# Editing a minibinder against a DUF309 protein

An arginine stood out on the target, a DUF309 domain-containing protein from Chloroflexota: it met the starting 94-residue minibinder through a salt bridge, side-chain packing and a hydrogen bond to the binder's backbone.

Target sequence: MLTADCKGKPSTLALKGIELFNRQEFFEAHEELEHAWNEEPGPARELYRGILQVAVAYLQVTRQNYNGALKMFLRMRQWLDPLPDKCRGVDVAQLRADALAARAELERLGPERIGEFDRGLFKPLVIGDS

Starting binder: MDEEKIEELKEKLEYGLDNVDKVDPIDIFDTFEEDEIEEAVKIAKEFAKEIAKDVKDPKEKLKKLMFIKRFLLYAGAGEDEELEKLIEKAKKEQ

Predicted complex (target, then binder):
Amino acid sequence: MLTADCKGKPSTLALKGIELFNRQEFFEAHEELEHAWNEEPGPARELYRGILQVAVAYLQVTRQNYNGALKMFLRMRQWLDPLPDKCRGVDVAQLRADALAARAELERLGPERIGEFDRGLFKPLVIGDS
Amino acid sequence: MDEEKIEELKEKLEYGLDNVDKVDPIDIFDTFEEDEIEEAVKIAKEFAKEIAKDVKDPKEKLKKLMFIKRFLLYAGAGEDEELEKLIEKAKKEQ
Repeated sequence: MLTADCKGKPSTLALKGIELFNRQEFFEAHEELEHAWNEEPGPARELYRGILQVAVAYLQVTRQNYNGALKMFLRMRQWLDPLPDKCRGVDVAQLRADALAARAELERLGPERIGEFDRGLFKPLVIGDS
Repeated sequence: MDEEKIEELKEKLEYGLDNVDKVDPIDIFDTFEEDEIEEAVKIAKEFAKEIAKDVKDPKEKLKKLMFIKRFLLYAGAGEDEELEKLIEKAKKEQ
């Protein structure tokens, strides 16, 4: 069951991916989170997929790829929305809010102004006790 | 979706699969519009079957199957049991 599997903390691989995410190294973060997802046997692996998809959206923004970023922002809801608000110490509710704020700014700027995107909106993941 | 459009989607995936050492699946996924993703997923799953059958080099076969797995991950497809079996078989061939 997802709620029970959300107890505890992220795996070692996932923690490395989260550290990279928080440093805004989104390409490397998504690679580590993919590894973490592959290695995780239980349903809480979807936490790592959710974070991974946010990393990909942010990566596409840093590449100034408007359509790619927007596509990922739209699709990430499939993985983020079903997650509990907190899973393995990660504040998923905050992650969803941060991603929504980033998407809203992307849409406000549009494709011609994507280079003006404030990377300060790429907020670090909030991790605490589960 | 008409046949010309389906062939375009196939060509995008084939380009990535023919260049797995140089092209990241995320970059190929990016080339698909939202309304193309469902069909692209179907095509990728069929390509996995062809790769498992036709690619003889075990290392190349595994690389291409893992490329497809990552593509499906980005597309939001659920875990595909047949693909996982093909990957496990290819790992045994290493």

That arginine, R75, belonged to a mostly helical site that also included the nonpolar W37, L52, V56 and M72. All structures and binding outcomes here were computed, and none was measured. Each variant was made from, and compared with, the best design so far, called the parent sequence.

## 1. D27E/R70F

The predicted effect of D27E/R70F on binding was favorable. In binder helix 4, position 70 traded a salt bridge with target E34 for packing against the same residue, and binder Y74 gained a hydrogen bond to that glutamate. In helix 2, position 27 lost its salt bridge with target R63. Packing may have mattered more than charge pairing, though neither edit was tested alone. Both were carried forward.

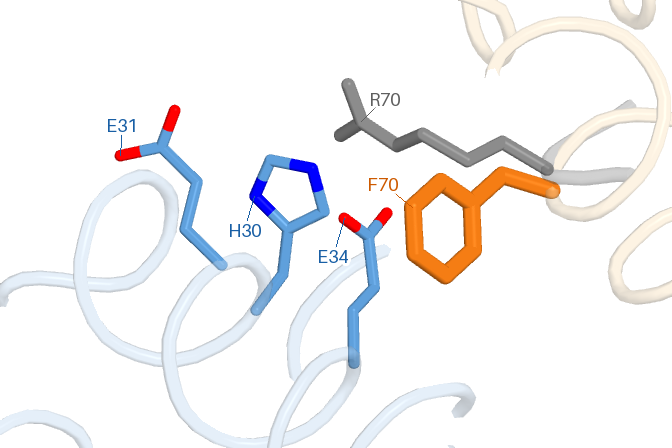
R70F near target H30, E31 and E34, with the old side chain gray, the new one orange and target residues blue. The close-ups each come from a single predicted structure, whose polar contacts are dashed; the text counts only contacts that most of the models share.

## 2. K5I/F70K

With K5I/F70K, the binder was expected to bind less tightly. Position 5, in binder helix 1, had no stable contact before or after. K70 formed salt bridges with target E31 and E34, which apparently did not make up for the lost ring. The parent sequence stayed.

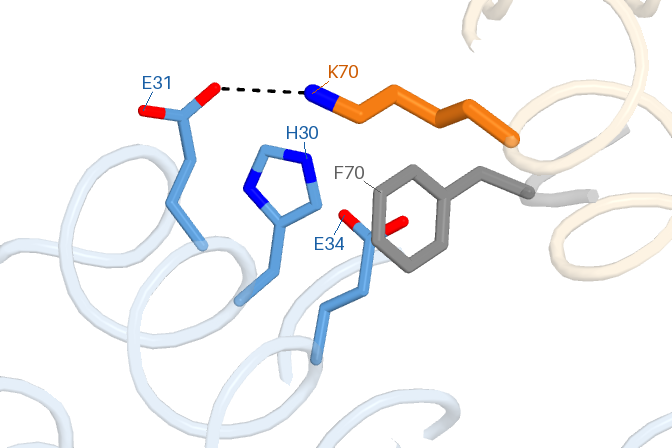
F70K beside target H30, E31 and E34.

## 3. K22F/I26H

The computed verdict was that K22F/I26H strengthened binding. In binder helix 2, H26 kept the isoleucine's packing against target H30 and V56 and added a hydrogen bond to H30, a plausible source of the gain. Loop position 22 made no lasting contact in either form, while binder F70 now also reached target N38. Both edits entered the parent sequence.

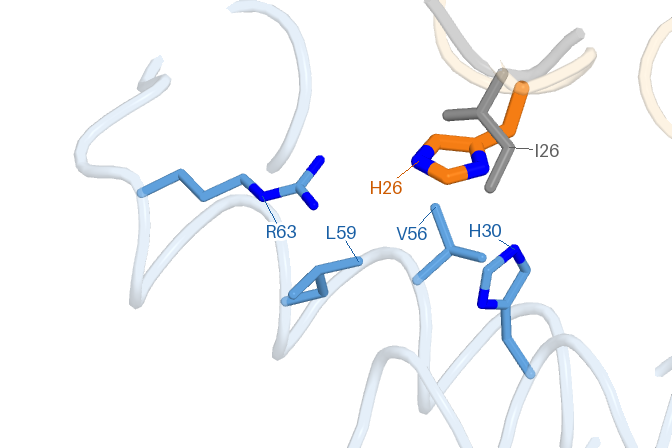
I26H with target H30, V56, L59 and R63.

## 4. I37F/F70R

I37F/F70R: a far worse binder by prediction. In the parent sequence, I37 of helix 3 only grazed target R75, whereas F70 lay against target E34, H35, W37 and N38. The variant could not be placed reliably on the target, so its contacts offered no explanation. It was dropped.

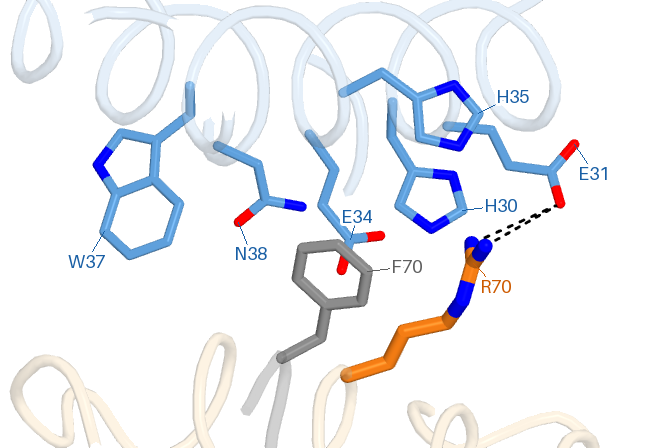
F70R with target H30, E31, E34, H35, W37 and N38.

## 5. L73M/Y74L

The L73M/Y74L variant was predicted to bind the target far worse. In binder helix 4, M73 preserved the packing against target W37, R49 and L52. L74, however, lost the tyrosine's hydrogen bond to target E34 and its packing against E34, L52, V56 and M72. Leucine was probably too short to span that surface. Neither edit was kept.

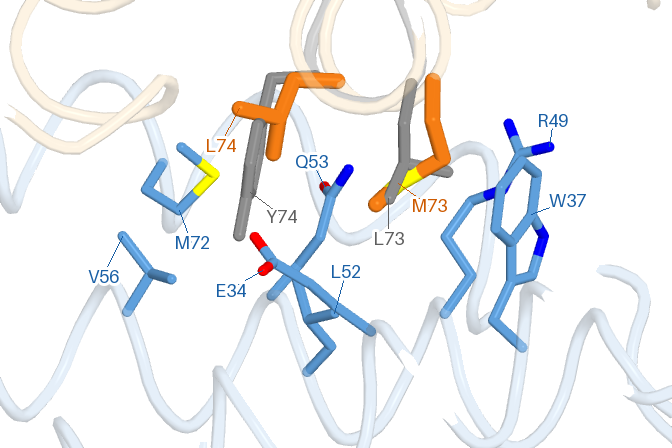
Y74L and L73M among target E34, W37, R49, L52, Q53, V56 and M72.

## 6. T31Q/F70R

When T31Q/F70R was introduced, modelled binding weakened greatly. T31, in binder helix 2, had only brushed target K71, and the variant had no trustworthy placement. Losing the broad packing of F70 seemed the likelier cause, and the parent sequence stood.

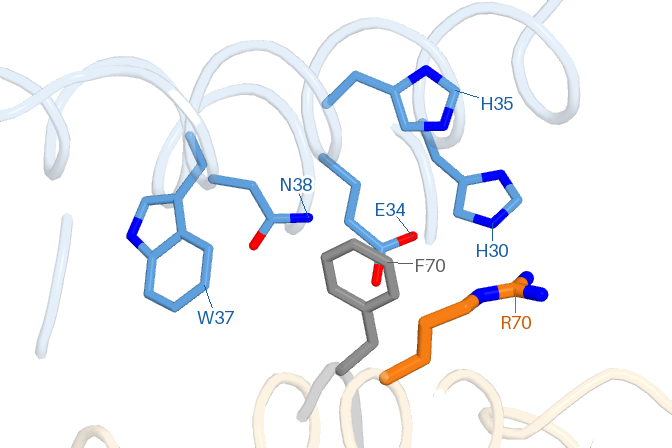
F70R with target H30, E34, H35, W37 and N38.

## 7. Y74F/G76N

The predicted effect of Y74F/G76N on binding was roughly neutral. Without the hydroxyl, binder F74 lost the hydrogen bond to target E34 but kept the ring's packing. In the following loop, N76 replaced glycine's glancing contacts with hydrogen bonds to target Q53, Q78, W79 and the backbone of R75. These additions brought no clear net gain, and the variant was not adopted.

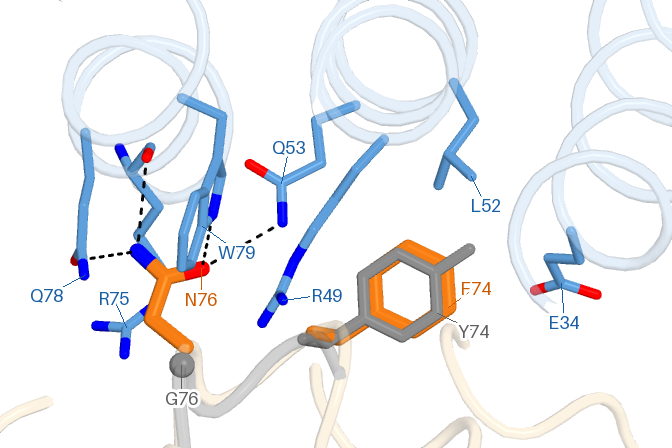
Y74F and G76N with target E34, R49, L52, Q53, R75, Q78 and W79.

## 8. H26D/F70R

With H26D/F70R, the binder was expected to bind far less tightly. Binder H26 had engaged target H30 and V56, and F70 the surface around target W37. Neither replacement held a stable contact, and the binder sat differently on the target, perhaps because both anchors went at once. The edits were discarded.

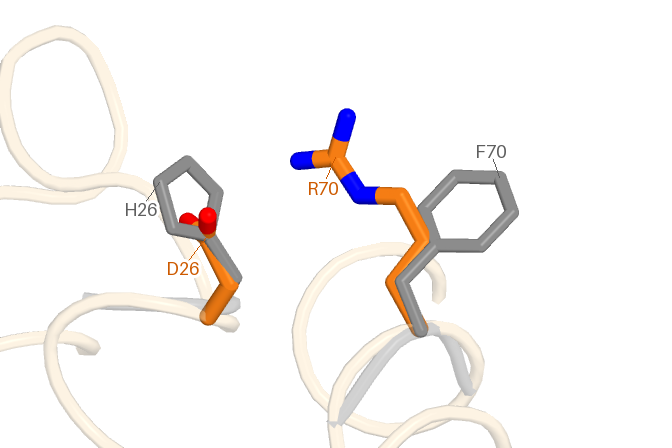
F70R and H26D, with the old binder laid onto the new pose and no target residue near enough to draw.

## 9. F29Q/D30N

The prediction suggested that F29Q/D30N weakened binding. In binder helix 2, Q29 hydrogen-bonded to target R75 but gave up the ring's packing against K71 and R75. N30 swapped a hydrogen bond with target N65 for one with the backbone of G68. The backbone of binder Y74 and A75 also let go of R75, which may have added to the cost. The parent sequence remained.

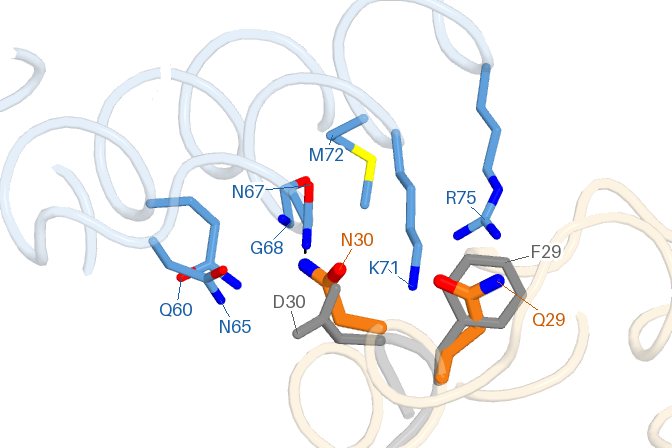
D30N and F29Q with target Q60, N65, N67, G68, K71, M72 and R75.

## 10. K69S/Y74H

K69S/Y74H: a worse binder, as modelled. In binder helix 4, serine removed a positive charge near target R45, but lost the lysine's hydrogen bond to N38 and most of its contact with W37. H74 still hydrogen-bonded to target E34, yet no longer packed against it or against L52, V56 and M72. Lost nonpolar contact was a likely cause, and neither edit was retained.

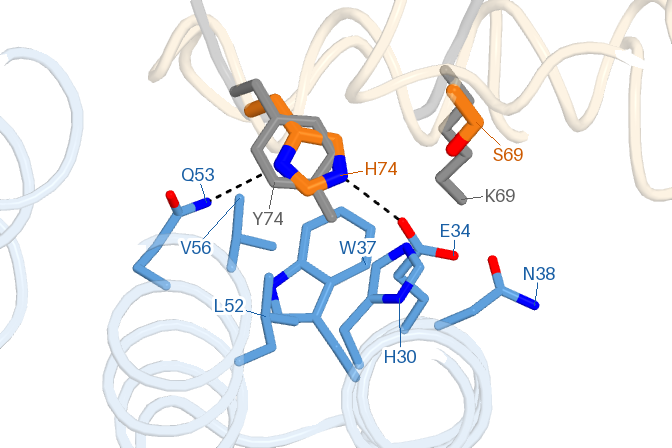
Y74H and K69S with target H30, E34, W37, N38, L52, Q53 and V56.

## 11. F29E/E79A

The F29E/E79A variant was computed to bind the target far worse. Binder E29 formed salt bridges with target K71 and R75 but stopped packing against R75, while loop residue A79 lost the salt bridge with target R45. Either edit could have been responsible, and both were dropped.

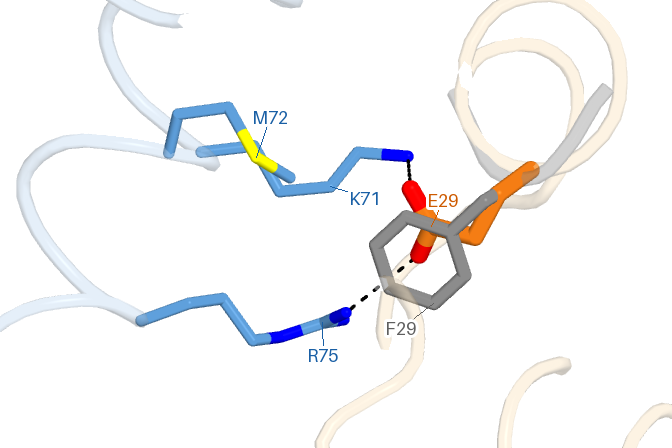
F29E beside target K71, M72 and R75.

## 12. F29V/F32D

Once F29V/F32D was introduced, predicted binding fell sharply. Binder V29 only skimmed target R75, and loop residue D32 scarcely reached K71 despite its opposite charge. Both positions lost their backbone hydrogen bonds to K71, suggesting that the phenylalanines had helped seat this stretch. The parent sequence was unchanged.

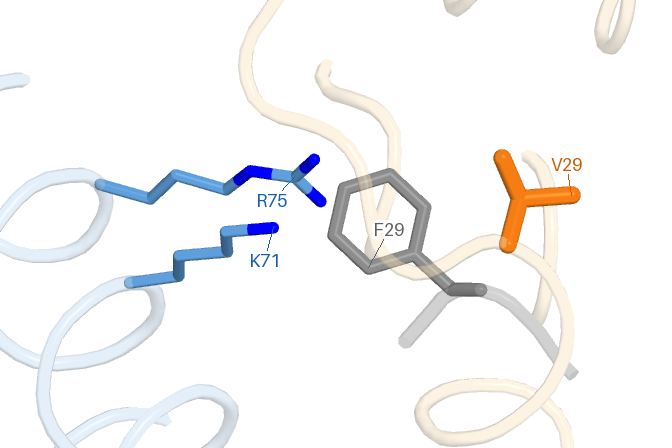
F29V beside target K71 and R75.

## 13. F29A/L73Q

The computed effect of F29A/L73Q on binding was strongly unfavorable. Alanine removed the binder ring that had rested on target K71 and R75, and glutamine put a polar group where leucine had met target W37, R49 and L52. No dependable complex emerged, so lost packing was only an inferred cause. The variant was set aside.

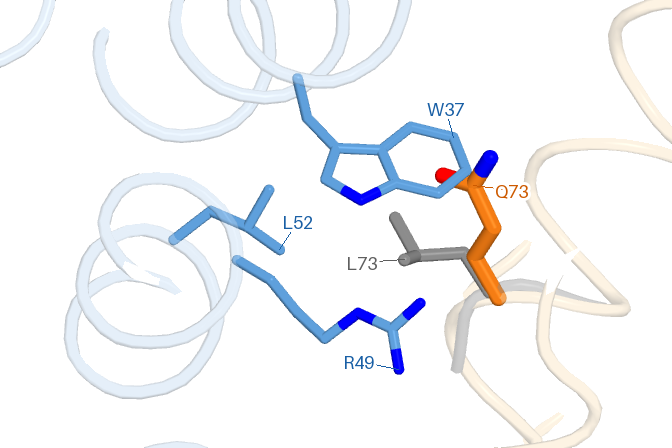
L73Q with target W37, R49 and L52, the variant laid onto the earlier design's pose.

## 14. F29W/K69W

With F29W/K69W, the binder was expected to bind much less tightly. The bulky indoles may not have fitted where binder F29 had met target K71 and R75, or where K69 had met target W37 and N38. The variant's placement was too uncertain to tell, and it was not kept.

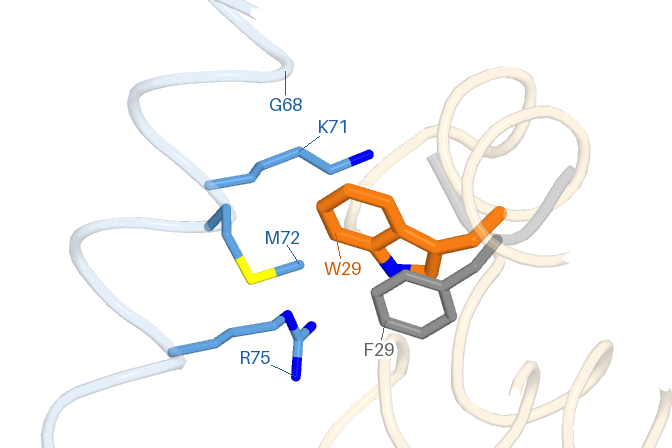
F29W with target G68, K71, M72 and R75.

## 15. F70K/G76T

Modelling indicated that F70K/G76T weakened binding greatly. No reliable arrangement was found. Binder F70 lost its ring, as in variant 2, and the larger drop hinted that a branched threonine suited the loop near target R75 and W79 poorly. The parent sequence stayed.

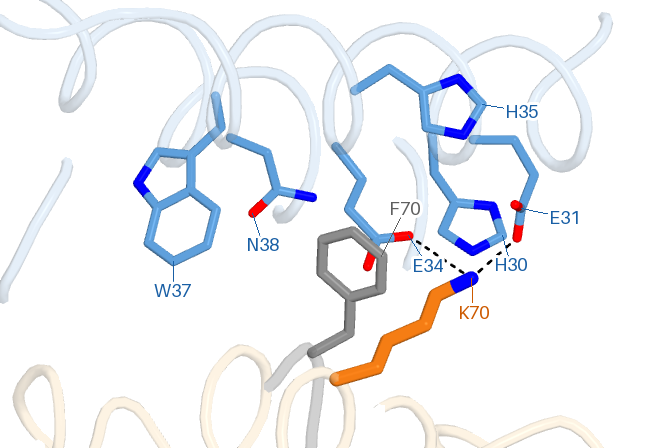
F70K with target H30, E31, E34, H35, W37 and N38.

## 16. I51V/Y74F

I51V/Y74F: a better binder by prediction. Binder F74 lost contact with target E34 but kept packing against L52, V56 and M72, and binder D24 gained a hydrogen bond to target H30. Position 51, in helix 3, had no stable contact in either form. Y74F had also appeared in the neutral variant 7, and the contacts did not clearly explain the difference. Both edits were kept.

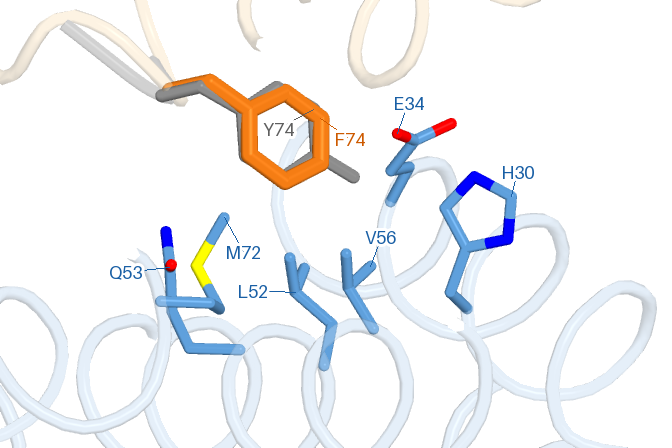
Y74F with target H30, E34, L52, Q53, V56 and M72.

## What the target wants from a binder

Variant 16 was the best design, carrying K22F/I26H/D27E/I51V/R70F/Y74F, and was predicted to bind far better than the start, with a confidently modelled interface.

Final binder: MDEEKIEELKEKLEYGLDNVDFVDPHEIFDTFEEDEIEEAVKIAKEFAKEVAKDVKDPKEKLKKLMFIKFFLLFAGAGEDEELEKLIEKAKKEQ

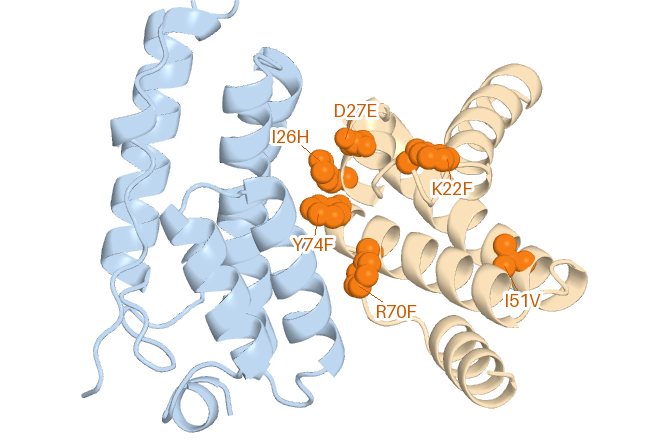
The whole final complex, with the target pale blue, the binder pale orange and side chains that differ from the start as orange spheres.

Because edits came in pairs, preferences at single positions remained inferences. The predictions favored a nonpolar face on binder helix 4: phenylalanine at 70 against target E34, H35, W37 and N38, leucine at 73 against W37, R49 and L52, and phenylalanine or tyrosine at 74 against L52, V56 and M72. On helix 2, they favored histidine at 26, hydrogen-bonded to target H30, and phenylalanine at 29, lying against target R75.

Polar contacts surrounded this core in the final model. Binder K69 hydrogen-bonded to target N38, and binder E27, D30, E34 and E79 paired with target R63, K71, R75 and R45, respectively.

The predictions disfavored variants with lysine or arginine at binder position 70, leucine or histidine at 74, or any tested replacement of F29, smaller, polar or larger. Even beside charged target residues, designs that kept the phenyl rings at 29 and 70 fared better than those that traded one for salt bridges.